The target is a carboxylesterase family protein from Streptomyces, possibly a single domain of it. Its binding site spans an exposed strand near the start of the chain and several neighboring helices and loops. The binder is a 74-residue minibinder.

Target sequence: MDLLIGTNADEAALYVVPTGRAARITEAEVTAAAARRHPDPAALVAAQRARWPDASPGELLAHLVTDAFTEGSRRLADAHAARSTAGTYAYLFRWRSTAFGGSLGACHCAELPFVFDRTGLPGLRGPQALLGDGELPSDLASHMHRAWTGFAATGDPGWAPYRAGEDRTVQVIDERWRPASL

Starting binder: DRVIVSQSAFSPFGDDDLSEEDLEILKEYLEKLIEIFKKLGSLALRNGDLEQVPSYDSKTGSLDIFIYAKDPSS

Co-folded model of the target and the binder:
Amino acid sequence: MDLLIGTNADEAALYVVPTGRAARITEAEVTAAAARRHPDPAALVAAQRARWPDASPGELLAHLVTDAFTEGSRRLADAHAARSTAGTYAYLFRWRSTAFGGSLGACHCAELPFVFDRTGLPGLRGPQALLGDGELPSDLASHMHRAWTGFAATGDPGWAPYRAGEDRTVQVIDERWRPASL
Amino acid sequence: DRVIVSQSAFSPFGDDDLSEEDLEILKEYLEKLIEIFKKLGSLALRNGDLEQVPSYDSKTGSLDIFIYAKDPSS
Repeated sequence: MDLLIGTNADEAALYVVPTGRAARITEAEVTAAAARRHPDPAALVAAQRARWPDASPGELLAHLVTDAFTEGSRRLADAHAARSTAGTYAYLFRWRSTAFGGSLGACHCAELPFVFDRTGLPGLRGPQALLGDGELPSDLASHMHRAWTGFAATGDPGWAPYRAGEDRTVQVIDERWRPASL
Repeated sequence: DRVIVSQSAFSPFGDDDLSEEDLEILKEYLEKLIEIFKKLGSLALRNGDLEQVPSYDSKTGSLDIFIYAKDPSS
């Protein structure tokens, strides 16, 4: 069984940005969220700050929670690559929506209109809509759609198979189509 | 057989983390997205289709979307 799996860079933003909560998050709230997720919350928060030294508390919270989303996908990709002779393919969706002054970013579900090549559906565009009101990449939807449908048809999305370990191989998806190690 | 997995999300926050006002705003936003996503069509392929199954739990605010690739006939 071939596997295509991935995450979006700002998964958690969908849950905190549209409410305005992201702008109201305090340092204490970041620590409390870390405590629900890690036995050493100060260490978890410090690691997030090292990765994003300029992030606001709301951005730190979104990154911390986003990492919980990505860890599950990482574990599944690692297990499948280790246990199967079938193909494993991983992606990281990084294209950032301009919605909410750019705060929405690469949130949960932001990849779906591109996967289905339906970025023109009513309700997707606007200053608070999923895809924002900035210019969309001209080729991203066609590339993603071709990759997903190619995988469905042949088991090959058009990028290199996933390798677990220190130098994980994923397809980075933003304005351009490029490989990266994460 | 081929499987596509988009990251499934439960609510990233416990019940005590959102005010009733914040939860209502989030619910309205997510419900609008679900209605838009219902309009995403199946992709017609010579050998298979992509399908999307949205799942929204209004109690938790969780939005889960599963993408399936139909097995093409040989």

All structures and binding effects here are computed, not measured. Each mutant is compared with the reference, the best design so far, beginning with the starting binder. Residues written like Y15 always belong to the target, while binder residues go by position.

What do A to G at position 9 and L to I at position 26 do? Predicted binding is about the same, so the reference stays. In its loop, glycine gives up alanine's contacts with Y15, F69 and H108. The helix isoleucine keeps Y15 and adds T19, which may compensate.

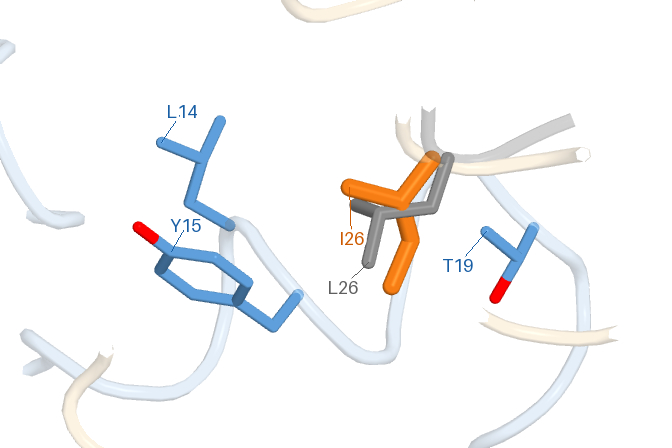
L to I at position 26 near target L14, Y15 and T19, with the old side chain gray, the new one orange and target residues blue. In every panel, a dashed line is a polar contact in that particular model; the text goes by what most predictions agree on, which may be fewer bonds.

How about R to L at position 2 with F to L at position 13? Predicted binding hardly changes, and neither edit is kept. On the first strand, leucine loses arginine's salt bridge to D2 and its backbone hydrogen bonds but still lies against F151 and A152. Loop position 13 trades L61 for V65.

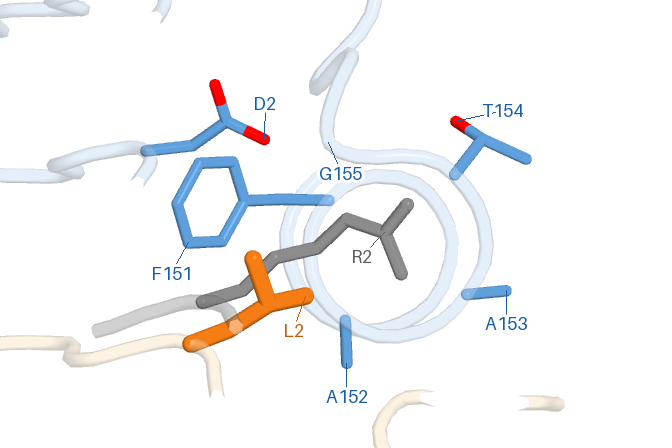
R to L at position 2, with target D2 and F151 through G155.

What follows from S to V at position 6 and D to F at position 16? The mutant is predicted to bind more tightly and becomes the reference. The loop aspartate had no lasting contact, whereas phenylalanine nestles among A12, Y15, V16, L61 and V65, partly replacing position 13. Covering this hydrophobic patch plausibly outweighs the hydrogen bond to E111 lost at position 6.

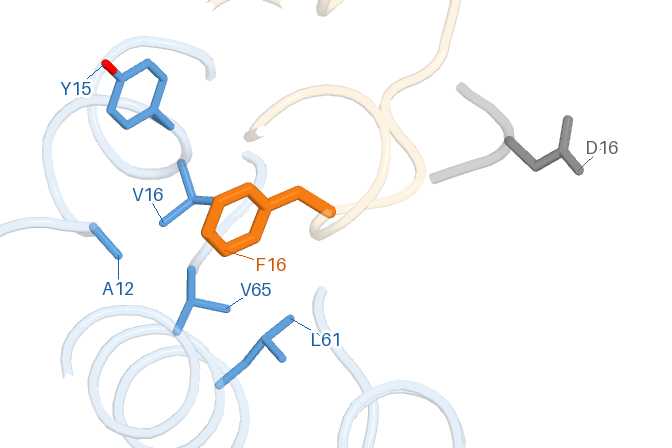
D to F at position 16 among target A12, Y15, V16, L61 and V65, with the old binder laid onto the new pose.

Do V to I at position 5 and L to I at position 40 matter? Together they are predicted to tighten binding, and both carry forward. The contacts do not explain why: position 5 loses its backbone pairing with L4, and helix position 40 keeps P113, F116 and L121 but drops L112 and R118.

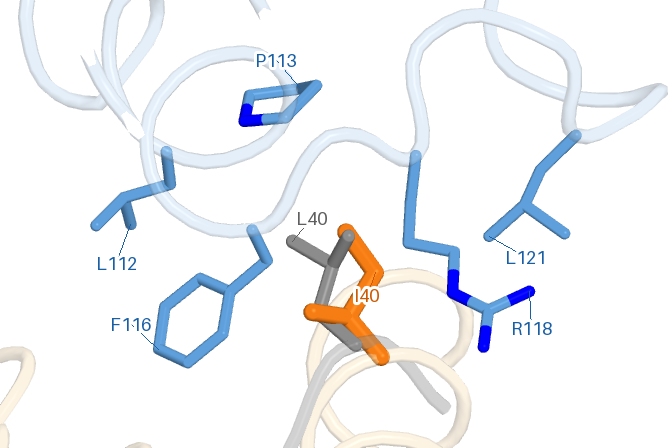
L to I at position 40, with target L112, P113, F116, R118 and L121.

What happens with I to R at position 5 and L to K at position 18? This mutant is predicted to bind more weakly and is dropped. Arginine only grazes L4, I5 and L76, nonpolar neighbors that probably suit a charge poorly. The loop lysine loses leucine's contact with R21, whose positive charge may repel it.

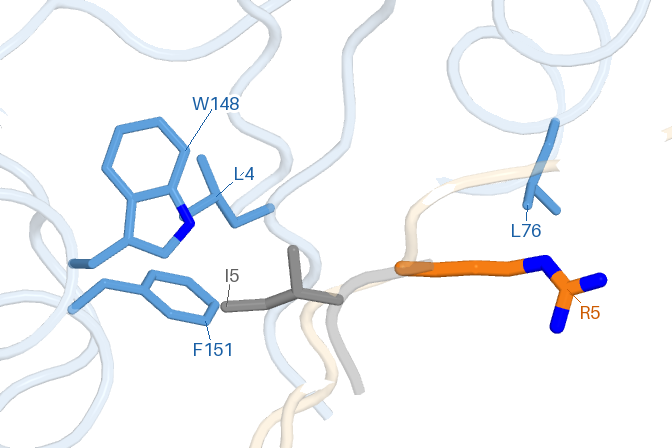
I to R at position 5, with target L4, L76, W148 and F151.

And F to M at position 10 with P to I at position 12? Weaker binding is predicted, so the reference stands. Methionine loses the ring's contact with F69, although isoleucine reaches F69 while keeping Y15. Removing proline may also loosen this loop.

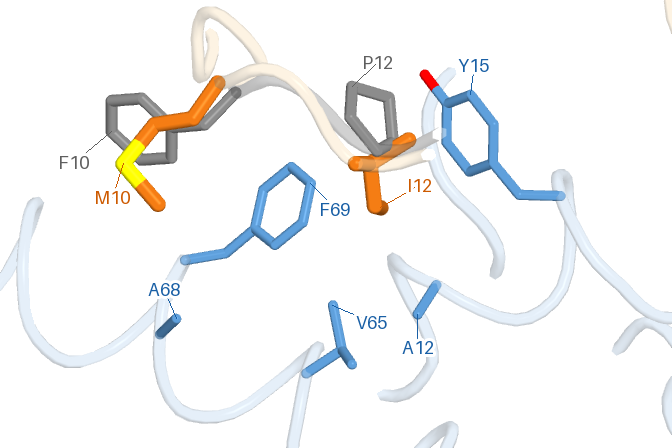
F to M at position 10 and P to I at position 12, with target Y15, V65 and F69.

What comes of D to K at position 17, L to I at position 50 and E to G at position 51? The trio is predicted to bind more tightly and becomes the reference. On the second strand, isoleucine adds H145 to leucine's contacts with F116, W148 and T149, and glycine brushes F116. Lysine, like the aspartate before it, only skims the target. These small changes single out no cause.

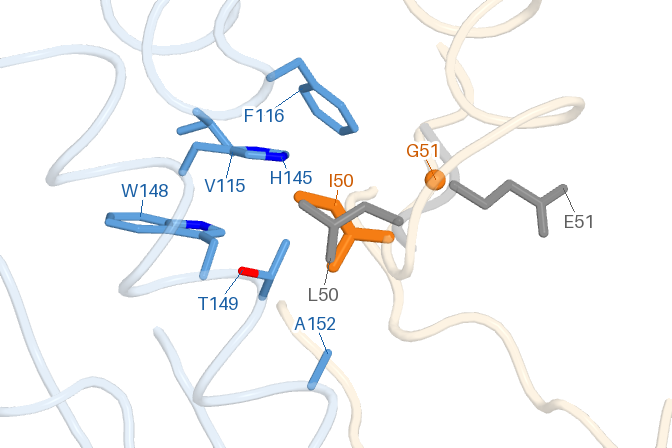
L to I at position 50 and E to G at position 51, with target F116, H145, W148 and T149.

How does the helix take L to F at position 33 and I to Q at position 40? The mutant is predicted to bind far more weakly and is discarded. Phenylalanine keeps L130 but loses L14. Glutamine hydrogen-bonds to R118 but leaves F116, suggesting that a polar bond is poor payment for hydrophobic packing here.

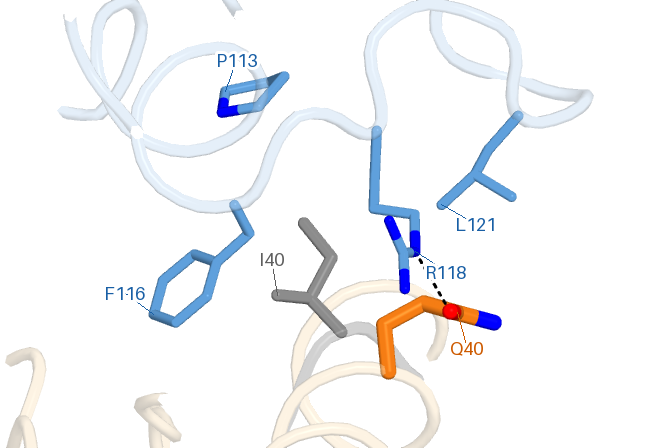
I to Q at position 40, with target P113, F116, R118 and L121.

What about D to N at position 15 and Y to R at position 29? Predicted binding weakens, and the reference is unchanged. The neutral loop asparagine gives up salt bridges to R36 and R37. In the helix, arginine retains P18, F100 and the hydrogen bond to the Q128 backbone, but loses tyrosine's contact with L14. Either loss could matter.

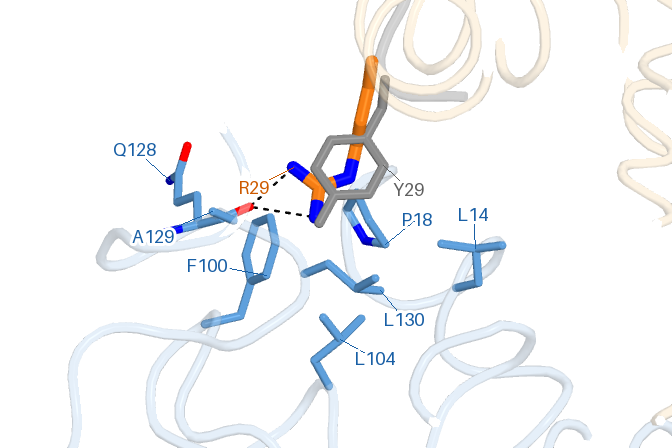
Y to R at position 29, with target L14, P18, F100 and Q128.

Where do A to S at position 9, D to E at position 22 and Q to L at position 52 lead? Tighter binding is predicted, and all three join the reference. The longer glutamate on the helix forms salt bridges with both R21 and R24, where aspartate reached only R24. Leucine keeps glutamine's partners, L112 and F116, and probably suits their nonpolar surface better. Serine makes no lasting contact.

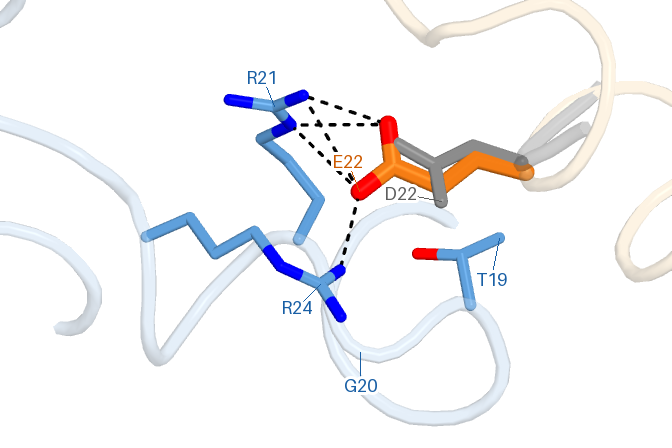
D to E at position 22, with target T19, R21 and R24.

What is the effect of R to E at position 2, I to Q at position 50 and A to E at position 69? The result is predicted to bind much more weakly and is set aside. Position 2 loses its salt bridge and now shares the charge of D2. Glutamine leaves F116, and on the third strand, glutamate only grazes A152, where alanine sat snugly. Repulsion and lost nonpolar packing may both contribute.

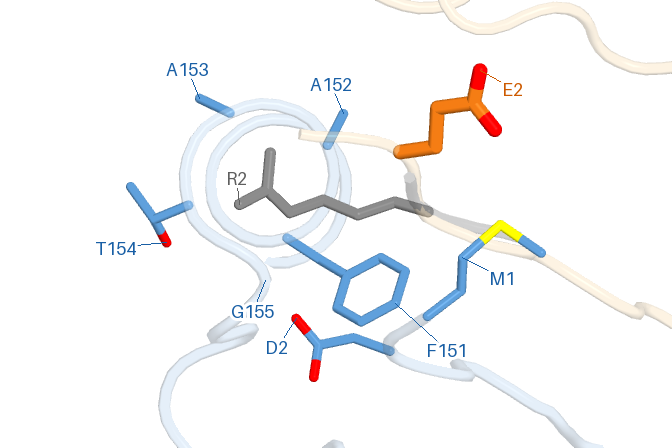
R to E at position 2, with target M1, D2, F151 and A152.

How do D to E at position 15 and I to T at position 25 fare? Predicted binding holds about level, leaving the reference in place. Glutamate preserves the salt bridges to R36 and R37. The helix threonine has less contact with T19, apparently at little cost.

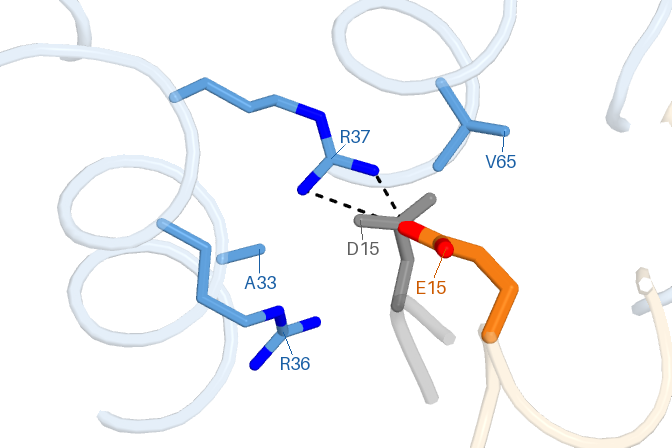
D to E at position 15, with target R36, R37 and V65.

What of F to I at position 10, F to H at position 16 and I to V at position 40? The mutant is predicted to bind more weakly and is not kept. The more polar histidine abandons Y15, V16 and L61. Position 10 loses V65, and the shorter valine holds only F116, so all three edits shed packing.

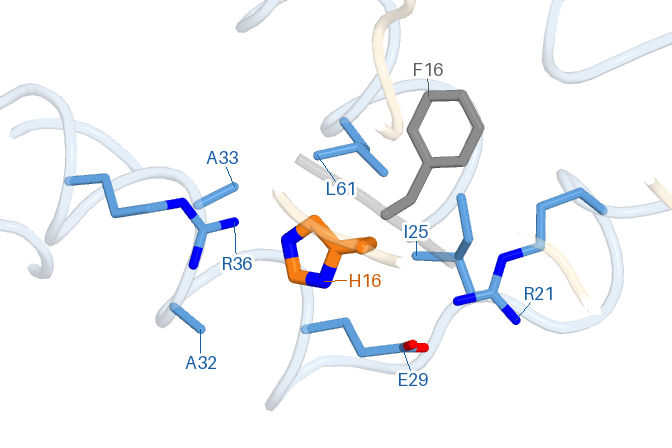
F to H at position 16, with target E29, R36 and L61.

What do Q to K at position 7, G to W at position 14 and I to W at position 67 bring? Predicted binding is weaker, so the reference remains. Lysine gains salt bridges to E11 and E111, tryptophan at position 14 rests on R36 and R37, and position 67 extends from F116 to L112, V115 and W148. These gains do not explain the outcome, though replacing a loop glycine might strain the backbone.

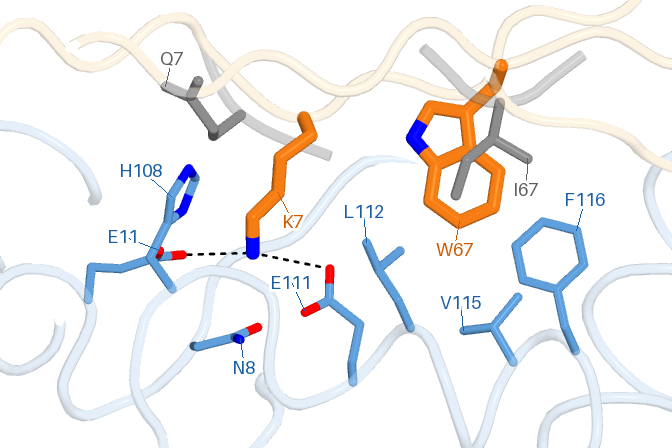
Q to K at position 7 and I to W at position 67, with target E11, E111, L112, V115 and F116.

What if I to V at position 5, K to D at position 17 and I to L at position 50 restore the starting residues? No real change in binding is predicted, and the reference stays. Valine still pairs with L4, aspartate only brushes R21, and leucine holds F116 and T149 while adding W148. The earlier gains may therefore owe more to positions 40 and 51.

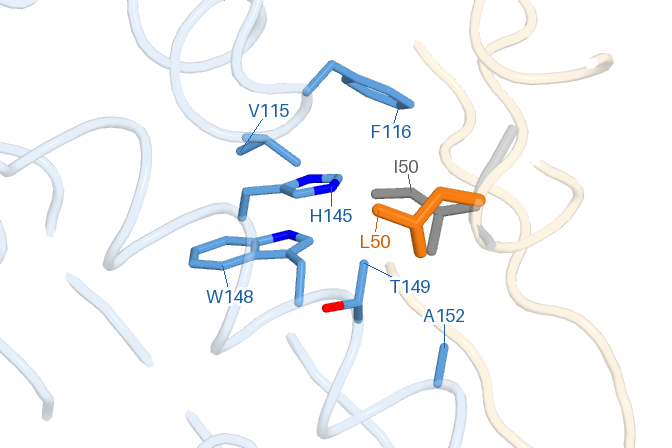
I to L at position 50, with target F116, W148 and T149.

What results from D to N at position 15, L to Y at position 18 and I to G at position 65? This mutant is predicted to bind more tightly and becomes the reference. Asparagine replaces its predecessor's salt bridges with a hydrogen bond to R37, so charge seems dispensable here. Tyrosine keeps R21 and adds a hydrogen bond to the Y15 backbone, while glycine largely withdraws from C109 and L112. The first strand also shifts, with position 4 now pairing with D2, so no single edit can take the credit.

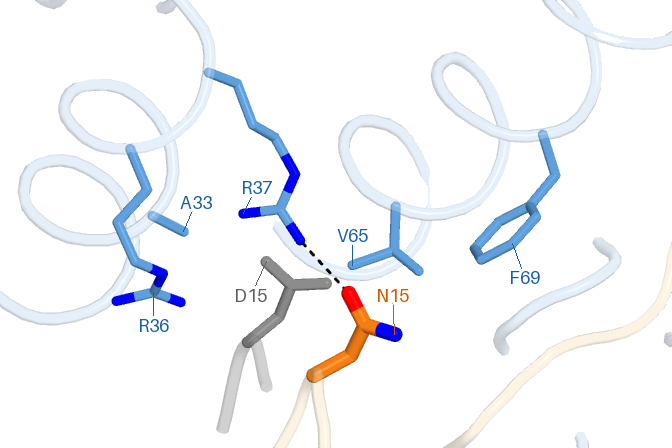
D to N at position 15, with target R36, R37 and V65.

That mutant is the best overall. It is predicted to bind far more tightly than the starting binder, and its interface is modelled with confidence.

Final binder: DRVIIVQSSFSPFGNFKYSEEELEILKEYLEKLIEIFKKIGSLALRNGDIGLVPSYDSKTGSLDGFIYAKDPSS

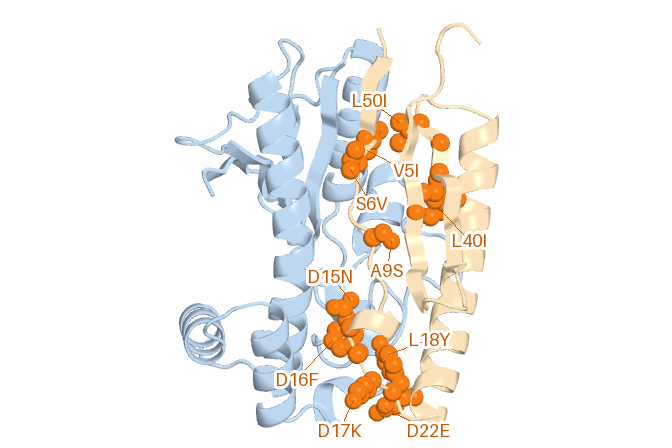
The final complex, with the target pale blue, the binder pale orange and side chains that differ from the start as orange spheres.

The predictions favor a binder that pairs a strand with the target's exposed edge at D2 and L4, with valine or isoleucine at position 5, and covers its hydrophobic patches. Phenylalanines at positions 10 and 16 cover F69, V16, L61 and V65, while tyrosine at 29 meets L14, P18 and F100. Isoleucine at 40, isoleucine or leucine at 50 and leucine at 52 surround F116.

Among polar contacts, they favor glutamate at position 22 for R21 and R24, an acid or amide at 15 for R37, and tyrosine at 18 for the Y15 backbone. They disfavor polar residues at 16, 40 and 50, positive charge at 5, 18 and 29, and acids at 2 and 69. Because edits always came in groups, each preference remains an inference.